Researcher: What surface of the target, a bacterial ester cyclase, does the binder cover?

Modeller: A run of beta strands and their neighbouring loops, where acidic and aromatic side chains lie together. Every structure and outcome here is computed, and none of these binders has been made or assayed.

Researcher: The target sequence is: MAIALTLVTGCKKAEPPLDTAKLREFASDYAAAWSSQNPERVAARFTPAGSLAVNDGEPAIGREAIAAKVKQVMTDFPDLSLKMDELSFFKGDIDFHWTLSGRNTGPGGTGKAVKFSGYEEWTLAPDGLLATVNRYYDEDDYQHQLAVGVVRTR

The starting design, a 92-residue minibinder, is: MVKFRPVDIEDLPVIVRIRAKRAYEKGDRNSVFKFNGRYYFVLPDGEVVIVDDLDEELLKEFIETFEPYAEEGEDFSELLRELEELLKEVRR

A model of the two together, with the target as the first chain:
Amino acid sequence: MAIALTLVTGCKKAEPPLDTAKLREFASDYAAAWSSQNPERVAARFTPAGSLAVNDGEPAIGREAIAAKVKQVMTDFPDLSLKMDELSFFKGDIDFHWTLSGRNTGPGGTGKAVKFSGYEEWTLAPDGLLATVNRYYDEDDYQHQLAVGVVRTR
Amino acid sequence: MVKFRPVDIEDLPVIVRIRAKRAYEKGDRNSVFKFNGRYYFVLPDGEVVIVDDLDEELLKEFIETFEPYAEEGEDFSELLRELEELLKEVRR
């Protein structure tokens, strides 16, 4: 309710301020969704036409495609955990920093544990849901962890 | 004096290395981003500068440092434009 007084500022475009407390809460829920073994919970954080791309690969567009992509990761890692390390805001950019861990014990897996960090570039729709997510991490490091089977975390 | 320092890319946190590599390889040059309370400037030649405290004085020094090079290439003109926009944000 304490919002009425900032409406008459300067010559700048009338854009509402970013509510960082609400966005951090949303990001926490997003990380929990990735850790929930429920791919529809992750997809529900996106707009119906939202997109998820990984390392500049082919984007998954729409909640059904996003859920399918997330389901594959959750199937590969039945104990998948994604932790929010930081949510940062700078120059209108929203960057979600994360650490992912799990064991590749799903069908066809190697049984090897992985633990690695990356980030996501977020664009929000006016309703506060994710319009686009671009995820980035060191793919060579990930593939190495999958193949070698060396447990690096303690 | 200016509170910035260049660093070897191998000494950067993994997240910073990923972002710097992406910026350089994809032509997303002159990237300025924030991670873990620090600001990172990816220069046109791919070097990374760490800034612990982004303030008006530091931004003015960057602008003054790179302004003479604006006509040497589009990369420096883009960097200067980004720095000028950051200066407006800091003054706000």

Does Arg19Gly + Glu89Lys raise, lower or preserve binding?

Modeller: It lowers predicted binding. Neither this design nor the start has a reliable placement on the target, so contacts cannot explain why. Both positions are in binder helices, and glycine may weaken the first helix. The start remains the best design so far.

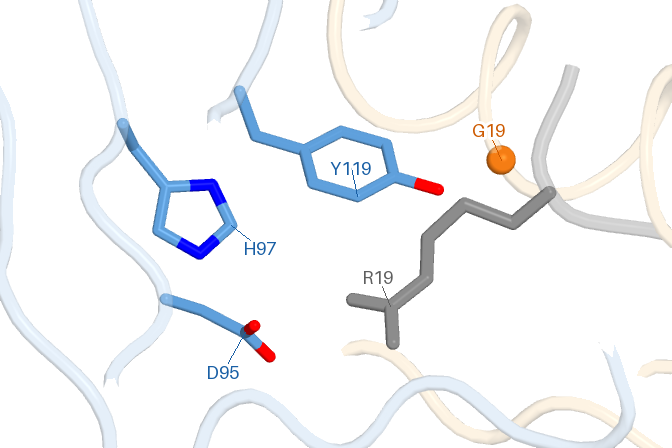
Arg19Gly near the target's Asp95, His97 and Tyr119, with the old side chain gray, the new one orange and target residues blue, as in all close-ups. Dashes in these pictures mark polar contacts in a single prediction; the text follows the consensus of the predictions, so the two can differ.

Researcher: Does binding rise after Arg22Gln + Val32Glu + Lys34Gly?

Modeller: No, it is predicted to fall, and the start stays. The placement is still uncertain. Glutamate and glycine suit a strand less well than valine and lysine, so the binder's second strand may suffer, but that is an inference.

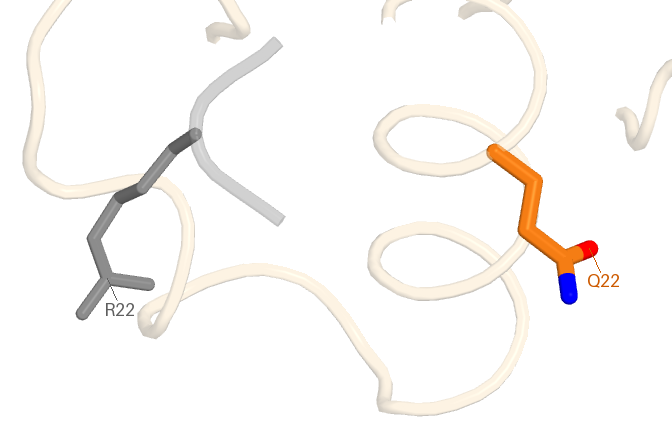
Arg22Gln, with the old binder laid onto the new pose and no target residue close enough to draw.

Researcher: Does Ile15Ser + Asn30Lys improve the fit at the interface?

Modeller: Yes, modelled binding improves greatly, and a credible pose appears. Ser15, in the binder's first helix, hydrogen-bonds to the target's His97 and rests against it and Gly118. Lys30, in a loop, forms a salt bridge with the target's Asp93. A small side chain probably lets the helix lie close to the strands, though the two substitutions cannot be separated. Both carry forward.

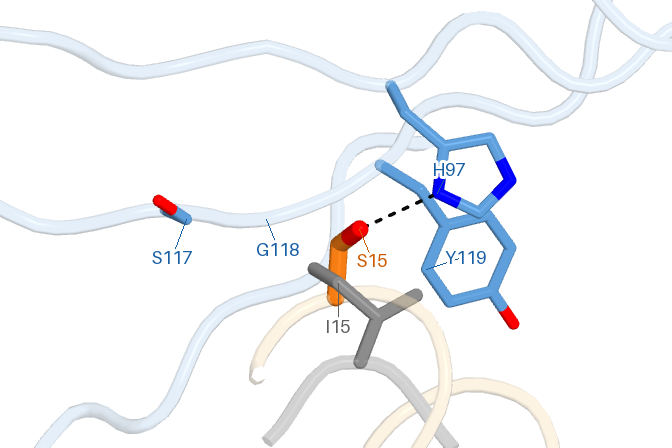
Ile15Ser beside the target's His97, Ser117, Gly118 and Tyr119.

Researcher: What does Arg29His + Phe33Val + Lys34Arg do to binding?

Modeller: It lowers it sharply in the prediction, so it is dropped. Binder loop position 29 has no lasting contact either way, and strand position 33 only grazes the target. Arg34 keeps the backbone hydrogen bond to the target's Ser88 and gains a salt bridge to its Glu86, but gives up lysine's packing on Phe90. The binder shifts, also losing its Lys30 salt bridge and Tyr39's contact with Phe90. The new charge pair seems poor compensation.

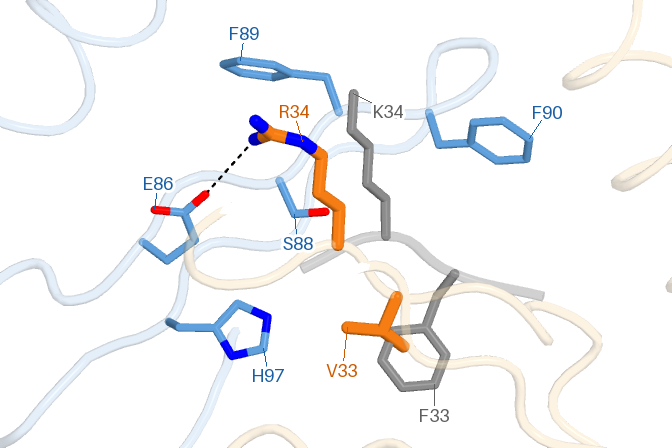
Lys34Arg and Phe33Val near the target's Glu86, Ser88, Phe90 and His97.

Researcher: Is binding any higher with Arg19Tyr + Leu86Pro?

Modeller: No, the computed binding falls steeply, and neither is kept. Tyr19 lies against the target's Tyr119 as arginine does, but lacks the charge to pair with Asp95. The binder's Leu86 covers the target's Phe90 and Lys91; proline loses both and probably distorts the third helix. The pose moves, taking the binder's Lys34 away from Ser88 and Phe90.

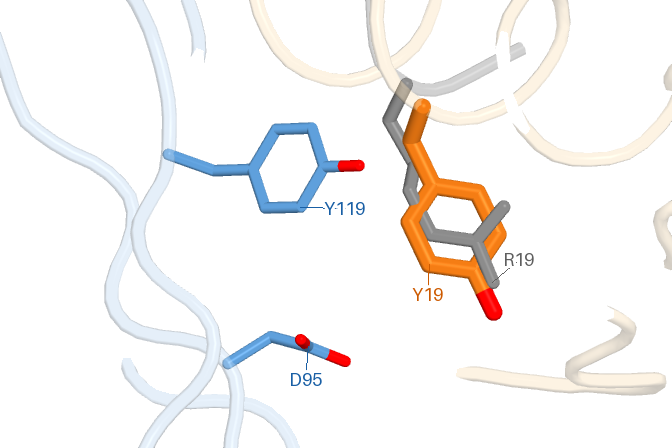
Arg19Tyr beside the target's Asp95 and Tyr119.

Researcher: Does Val14Glu + Phe35Tyr + Lys60Asp make the surfaces more complementary?

Modeller: Yes, predicted binding improves, giving a new best design so far. In the first helix, Val14 simply rests on the target's Ser117. Glu14 adds a hydrogen bond to that residue's backbone and reaches Phe116, despite the like charge of Asp141 nearby. Tyr35, on the second strand, sits against the target's Glu86 and His97 as phenylalanine does, and position 60 stays out of contact. Elsewhere, the binder's Arg29 settles against the target's Glu121. No single substitution can take the credit.

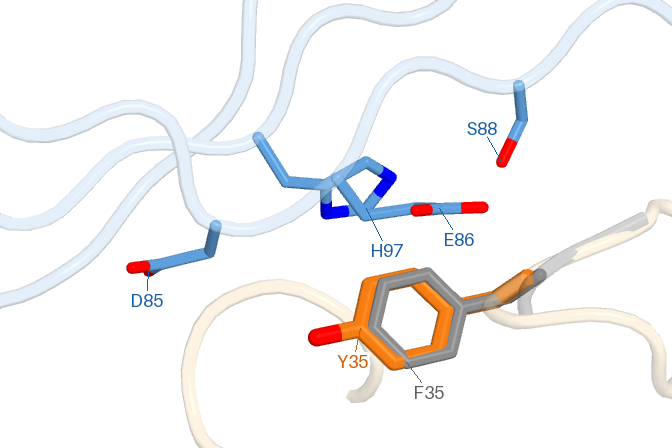
Phe35Tyr near the target's Asp85, Glu86, Ser88 and His97.

Researcher: Is binding raised, lowered or preserved by Lys26Arg + Tyr35Phe?

Modeller: Lowered, in the model, so Lys26 and Tyr35 stay. Loop residue Lys26 only brushes the target's Asp56, whereas arginine forms a salt bridge with it. Phe35 keeps the same partners as tyrosine. However, the binder's Arg29 loses its packing and salt bridge with the target's Glu121, which its Arg22 now pairs with. That reshuffling or the missing hydroxyl could be the cost.

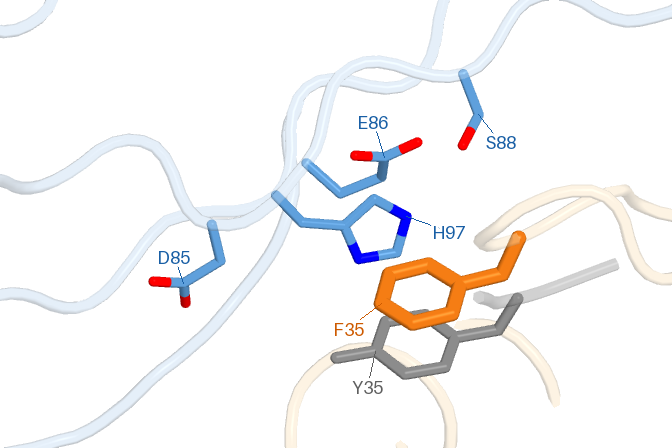
Tyr35Phe near the target's Asp85, Glu86, Ser88 and His97.

Researcher: Does binding go up after Glu14Gln + Ile18His + Lys34Phe?

Modeller: No, it is expected to go down, and all three are discarded. Gln14 turns the repulsion with the target's Asp141 into a hydrogen bond but leaves Phe116. His18, in the same helix, gains Asp138 and a hydrogen bond to Tyr137's backbone, yet loses isoleucine's contact with Tyr119. Phe34 keeps lysine's contacts, while the binder's Asn36 loses its backbone bond to the target's Glu86. The added polar contacts may be worth less than those lost.

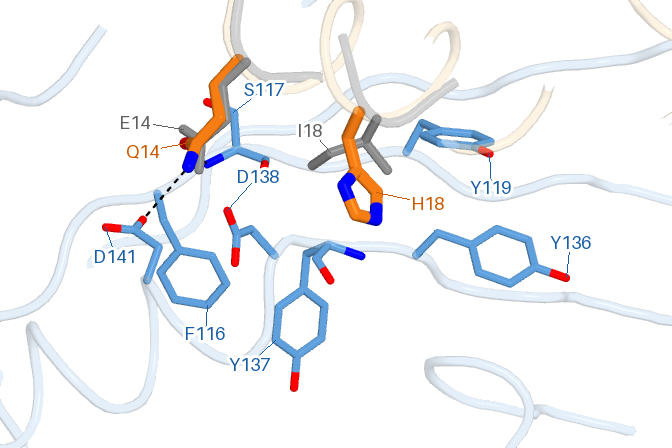
Ile18His and Glu14Gln among the target's Phe116, Ser117, Tyr119, Tyr136, Tyr137 and Asp141.

Researcher: Does Pro68Glu + Leu83Phe improve complementarity?

Modeller: No, predicted binding is about unchanged, and the best design so far stands. These positions, in the binder's second and third helices, make no lasting contact with the target before or after, which fits the flat result.

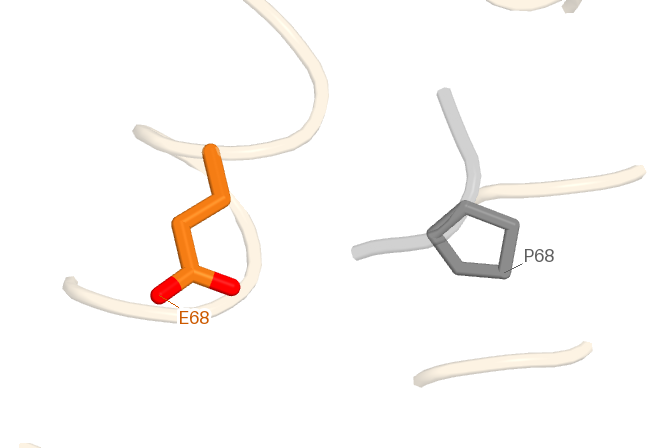
Pro68Glu, with the old binder laid onto the new pose and no target residue within drawing range.

Researcher: Which way does Pro13Leu + Arg22Gln + Tyr24Leu move binding?

Modeller: It raises predicted binding, and all three carry forward. Positions 13 and 24 stay out of contact. Gln22, in the first helix, keeps arginine's packing on the target's Tyr119 and Tyr136 but gives up the salt bridge to Asp56 and the hydrogen bond to Tyr136. The binder's Lys26 takes over both. Less crowding of positive charge may help here, as might the leucines' effect on the fold. Arg22Gln also appears in an earlier losing design, so its own contribution is unclear.

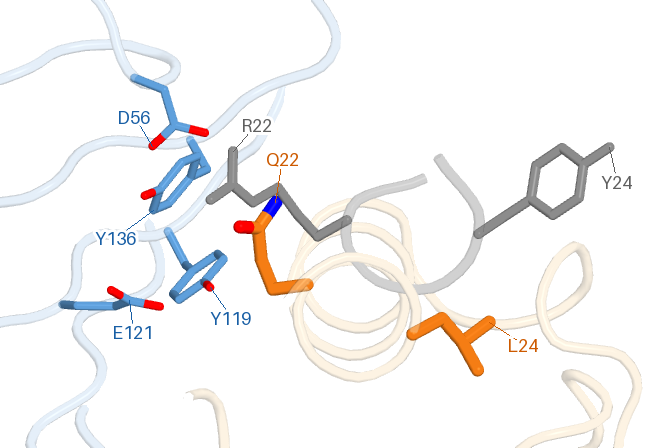
Arg22Gln and Tyr24Leu near the target's Asp56, Tyr119, Glu121 and Tyr136.

Researcher: Does binding rise with Asp55Pro + Glu67Lys?

Modeller: No, it drops heavily in the prediction, so neither is kept. The binder no longer has a dependable pose. Its loop residue Asp55 and second-helix Glu67 have no lasting target contacts to lose, so the interface offers no explanation. Proline's rigidity or the reversed charge may disturb the fold.

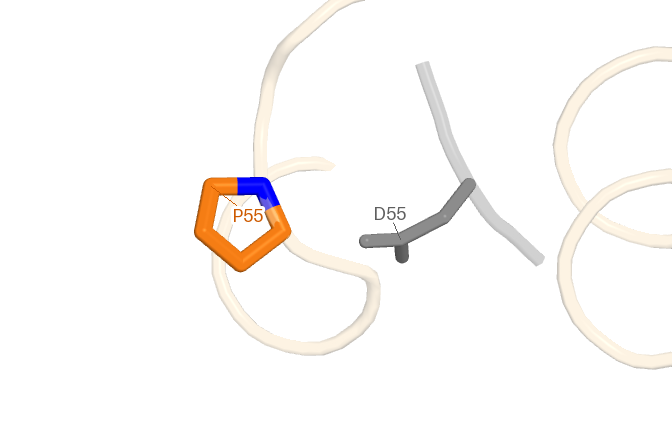
Asp55Pro, with the variant laid onto the earlier design's pose and no target residue close enough to draw.

Researcher: Does Glu25Lys + Asn36Ala + Arg81Glu give a better fit?

Modeller: No, modelled binding is far worse, and the set is dropped. Loop residue Ala36 only skims the target's Glu86, where asparagine makes a backbone hydrogen bond. Alanine has the same backbone atoms, so the loop's shape or placement probably changes. In the first helix, position 25 goes from no contact to a salt bridge with the target's Asp56, while position 81 stays clear. The binder shifts, breaking its Lys26 and Arg29 salt bridges to Asp56 and Glu121.

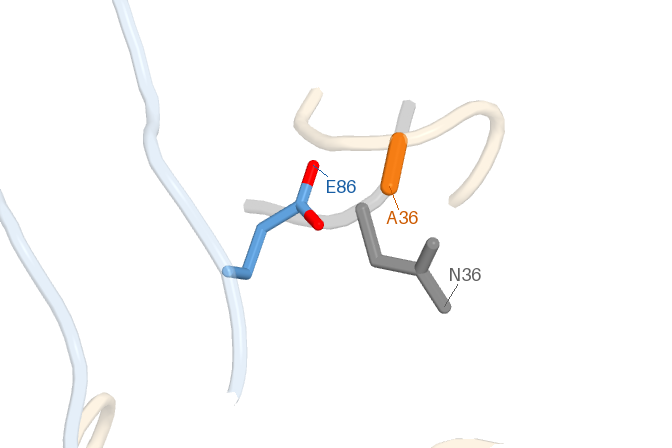
Asn36Ala beside the target's Glu86.

Researcher: Does Asn36Ala + Arg38Lys + Glu89Leu raise, lower or preserve binding?

Modeller: It lowers predicted binding greatly, leaving the placement uncertain, and is discarded. Asn36 is again replaced, and leucine cannot make the salt bridge that Glu89, in the binder's third helix, forms with the target's Lys91. Strand residue Arg38 has no lasting contact. Both designs with Ala36 fare badly, which casts suspicion on it without isolating it.

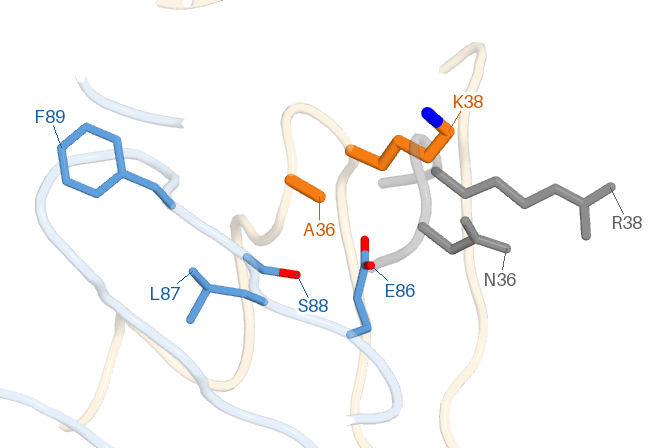
Asn36Ala and Arg38Lys laid onto the earlier design's pose, near the target's Glu86, Leu87, Ser88 and Phe89.

Researcher: Does binding increase after Lys30Tyr + Leu86Ile?

Modeller: No, the computed binding decreases, so both are left out. The binder's Ile86 still meets the target's Phe90. Tyr30, however, loses lysine's packing on the target's Lys91 and Asp93 and its salt bridge to Asp93. The pose shifts, and the binder's Lys26 moves from Asp56 to Glu121 while Arg29 lets go. Lys30 plausibly helps hold this loop in position.

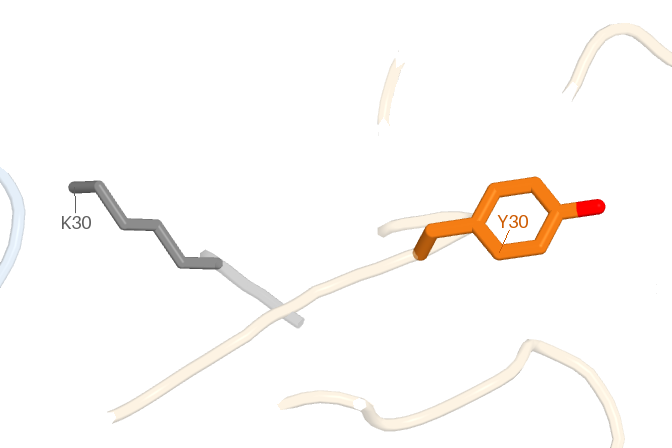
Lys30Tyr, with the old binder laid onto the new pose and no target residue near enough to show.

Researcher: Does Glu61Ala + Thr65Val + Pro68Glu improve the match to the target?

Modeller: No, predicted binding worsens greatly, with no trustworthy pose, and nothing is kept. All three lie in the binder's second helix without lasting target contacts, so contacts do not explain it. Pro68Glu is tolerated in an earlier design, which points tentatively to the other two or to the combination.

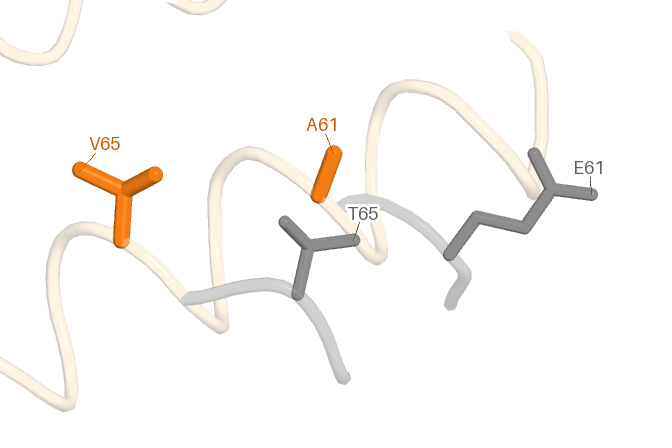
Thr65Val and Glu61Ala laid onto the earlier design's pose, with no target residue close enough to draw.

Researcher: What happens to binding with Ser15Thr + Arg29Leu + Tyr39Phe?

Modeller: It is predicted to fall sharply, and the pose becomes unreliable. Threonine adds a methyl where the binder's Ser15 fits against the target's His97, Ser117 and Gly118. Leucine cannot reproduce Arg29's salt bridge to Glu121 or hydrogen bond to Tyr136. Phenylalanine removes the hydroxyl from third-strand Tyr39, which rests on Phe90. Any of these could matter, and none is kept.

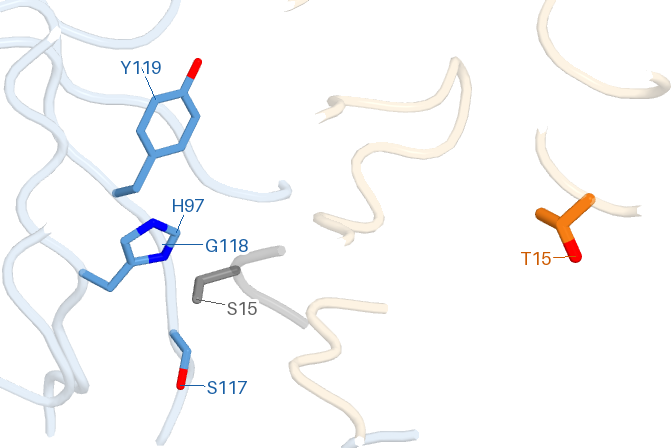
Ser15Thr laid onto the earlier design's pose, beside the target's His97, Ser117, Gly118 and Tyr119.

Researcher: Which design is best overall?

Modeller: The one carrying Pro13Leu + Val14Glu + Ile15Ser + Arg22Gln + Tyr24Leu + Asn30Lys + Phe35Tyr + Lys60Asp. It has a confident interface and is predicted to bind far better than the start.

Its sequence is: MVKFRPVDIEDLLESVRIRAKQALEKGDRKSVFKYNGRYYFVLPDGEVVIVDDLDEELLDEFIETFEPYAEEGEDFSELLRELEELLKEVRR

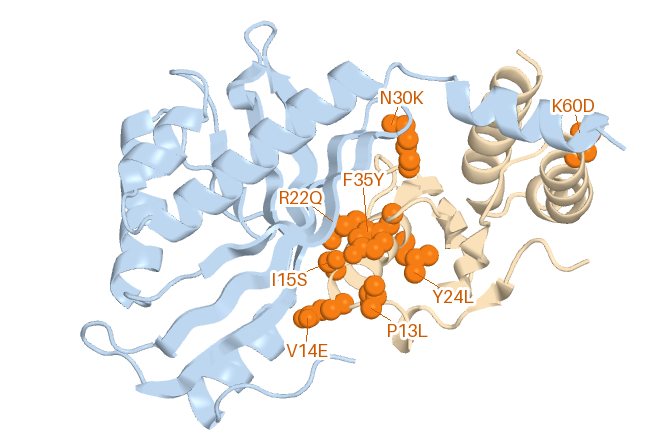
The whole final complex, with the target pale blue, the binder pale orange and side chains that differ from the start as orange spheres.

Researcher: So what does this target want from a binder?

Modeller: Bearing in mind that substitutions come in groups, the predictions favor a helix lying close to the strands. Small, polar Ser15 fits at the target's His97 and Gly118, Glu14 bonds to Ser117's backbone, and hydrophobic Ile18 and neutral Gln22 cover Tyr119 and Tyr136.

They favor positive side chains facing the target's acids: Arg19 to Asp95, Lys26 to Asp56, Arg29 to Glu121 and Lys30 to Asp93. The binder's Glu89 answers the target's Lys91.

They also favor backbone hydrogen bonds from the binder's Lys34 and Asn36 to the target's Ser88 and Glu86, with aromatic Tyr35 between them. The binder's Val32, Lys34, Tyr39 and Leu86 supply hydrocarbon surface around the target's Phe90.

They weigh against extra bulk at position 15, removing those charges, replacing Asn36 with alanine, and new salt bridges that displace established contacts. New prolines and changes away from the interface also call for caution, since even designs altered only there can lose their predicted pose.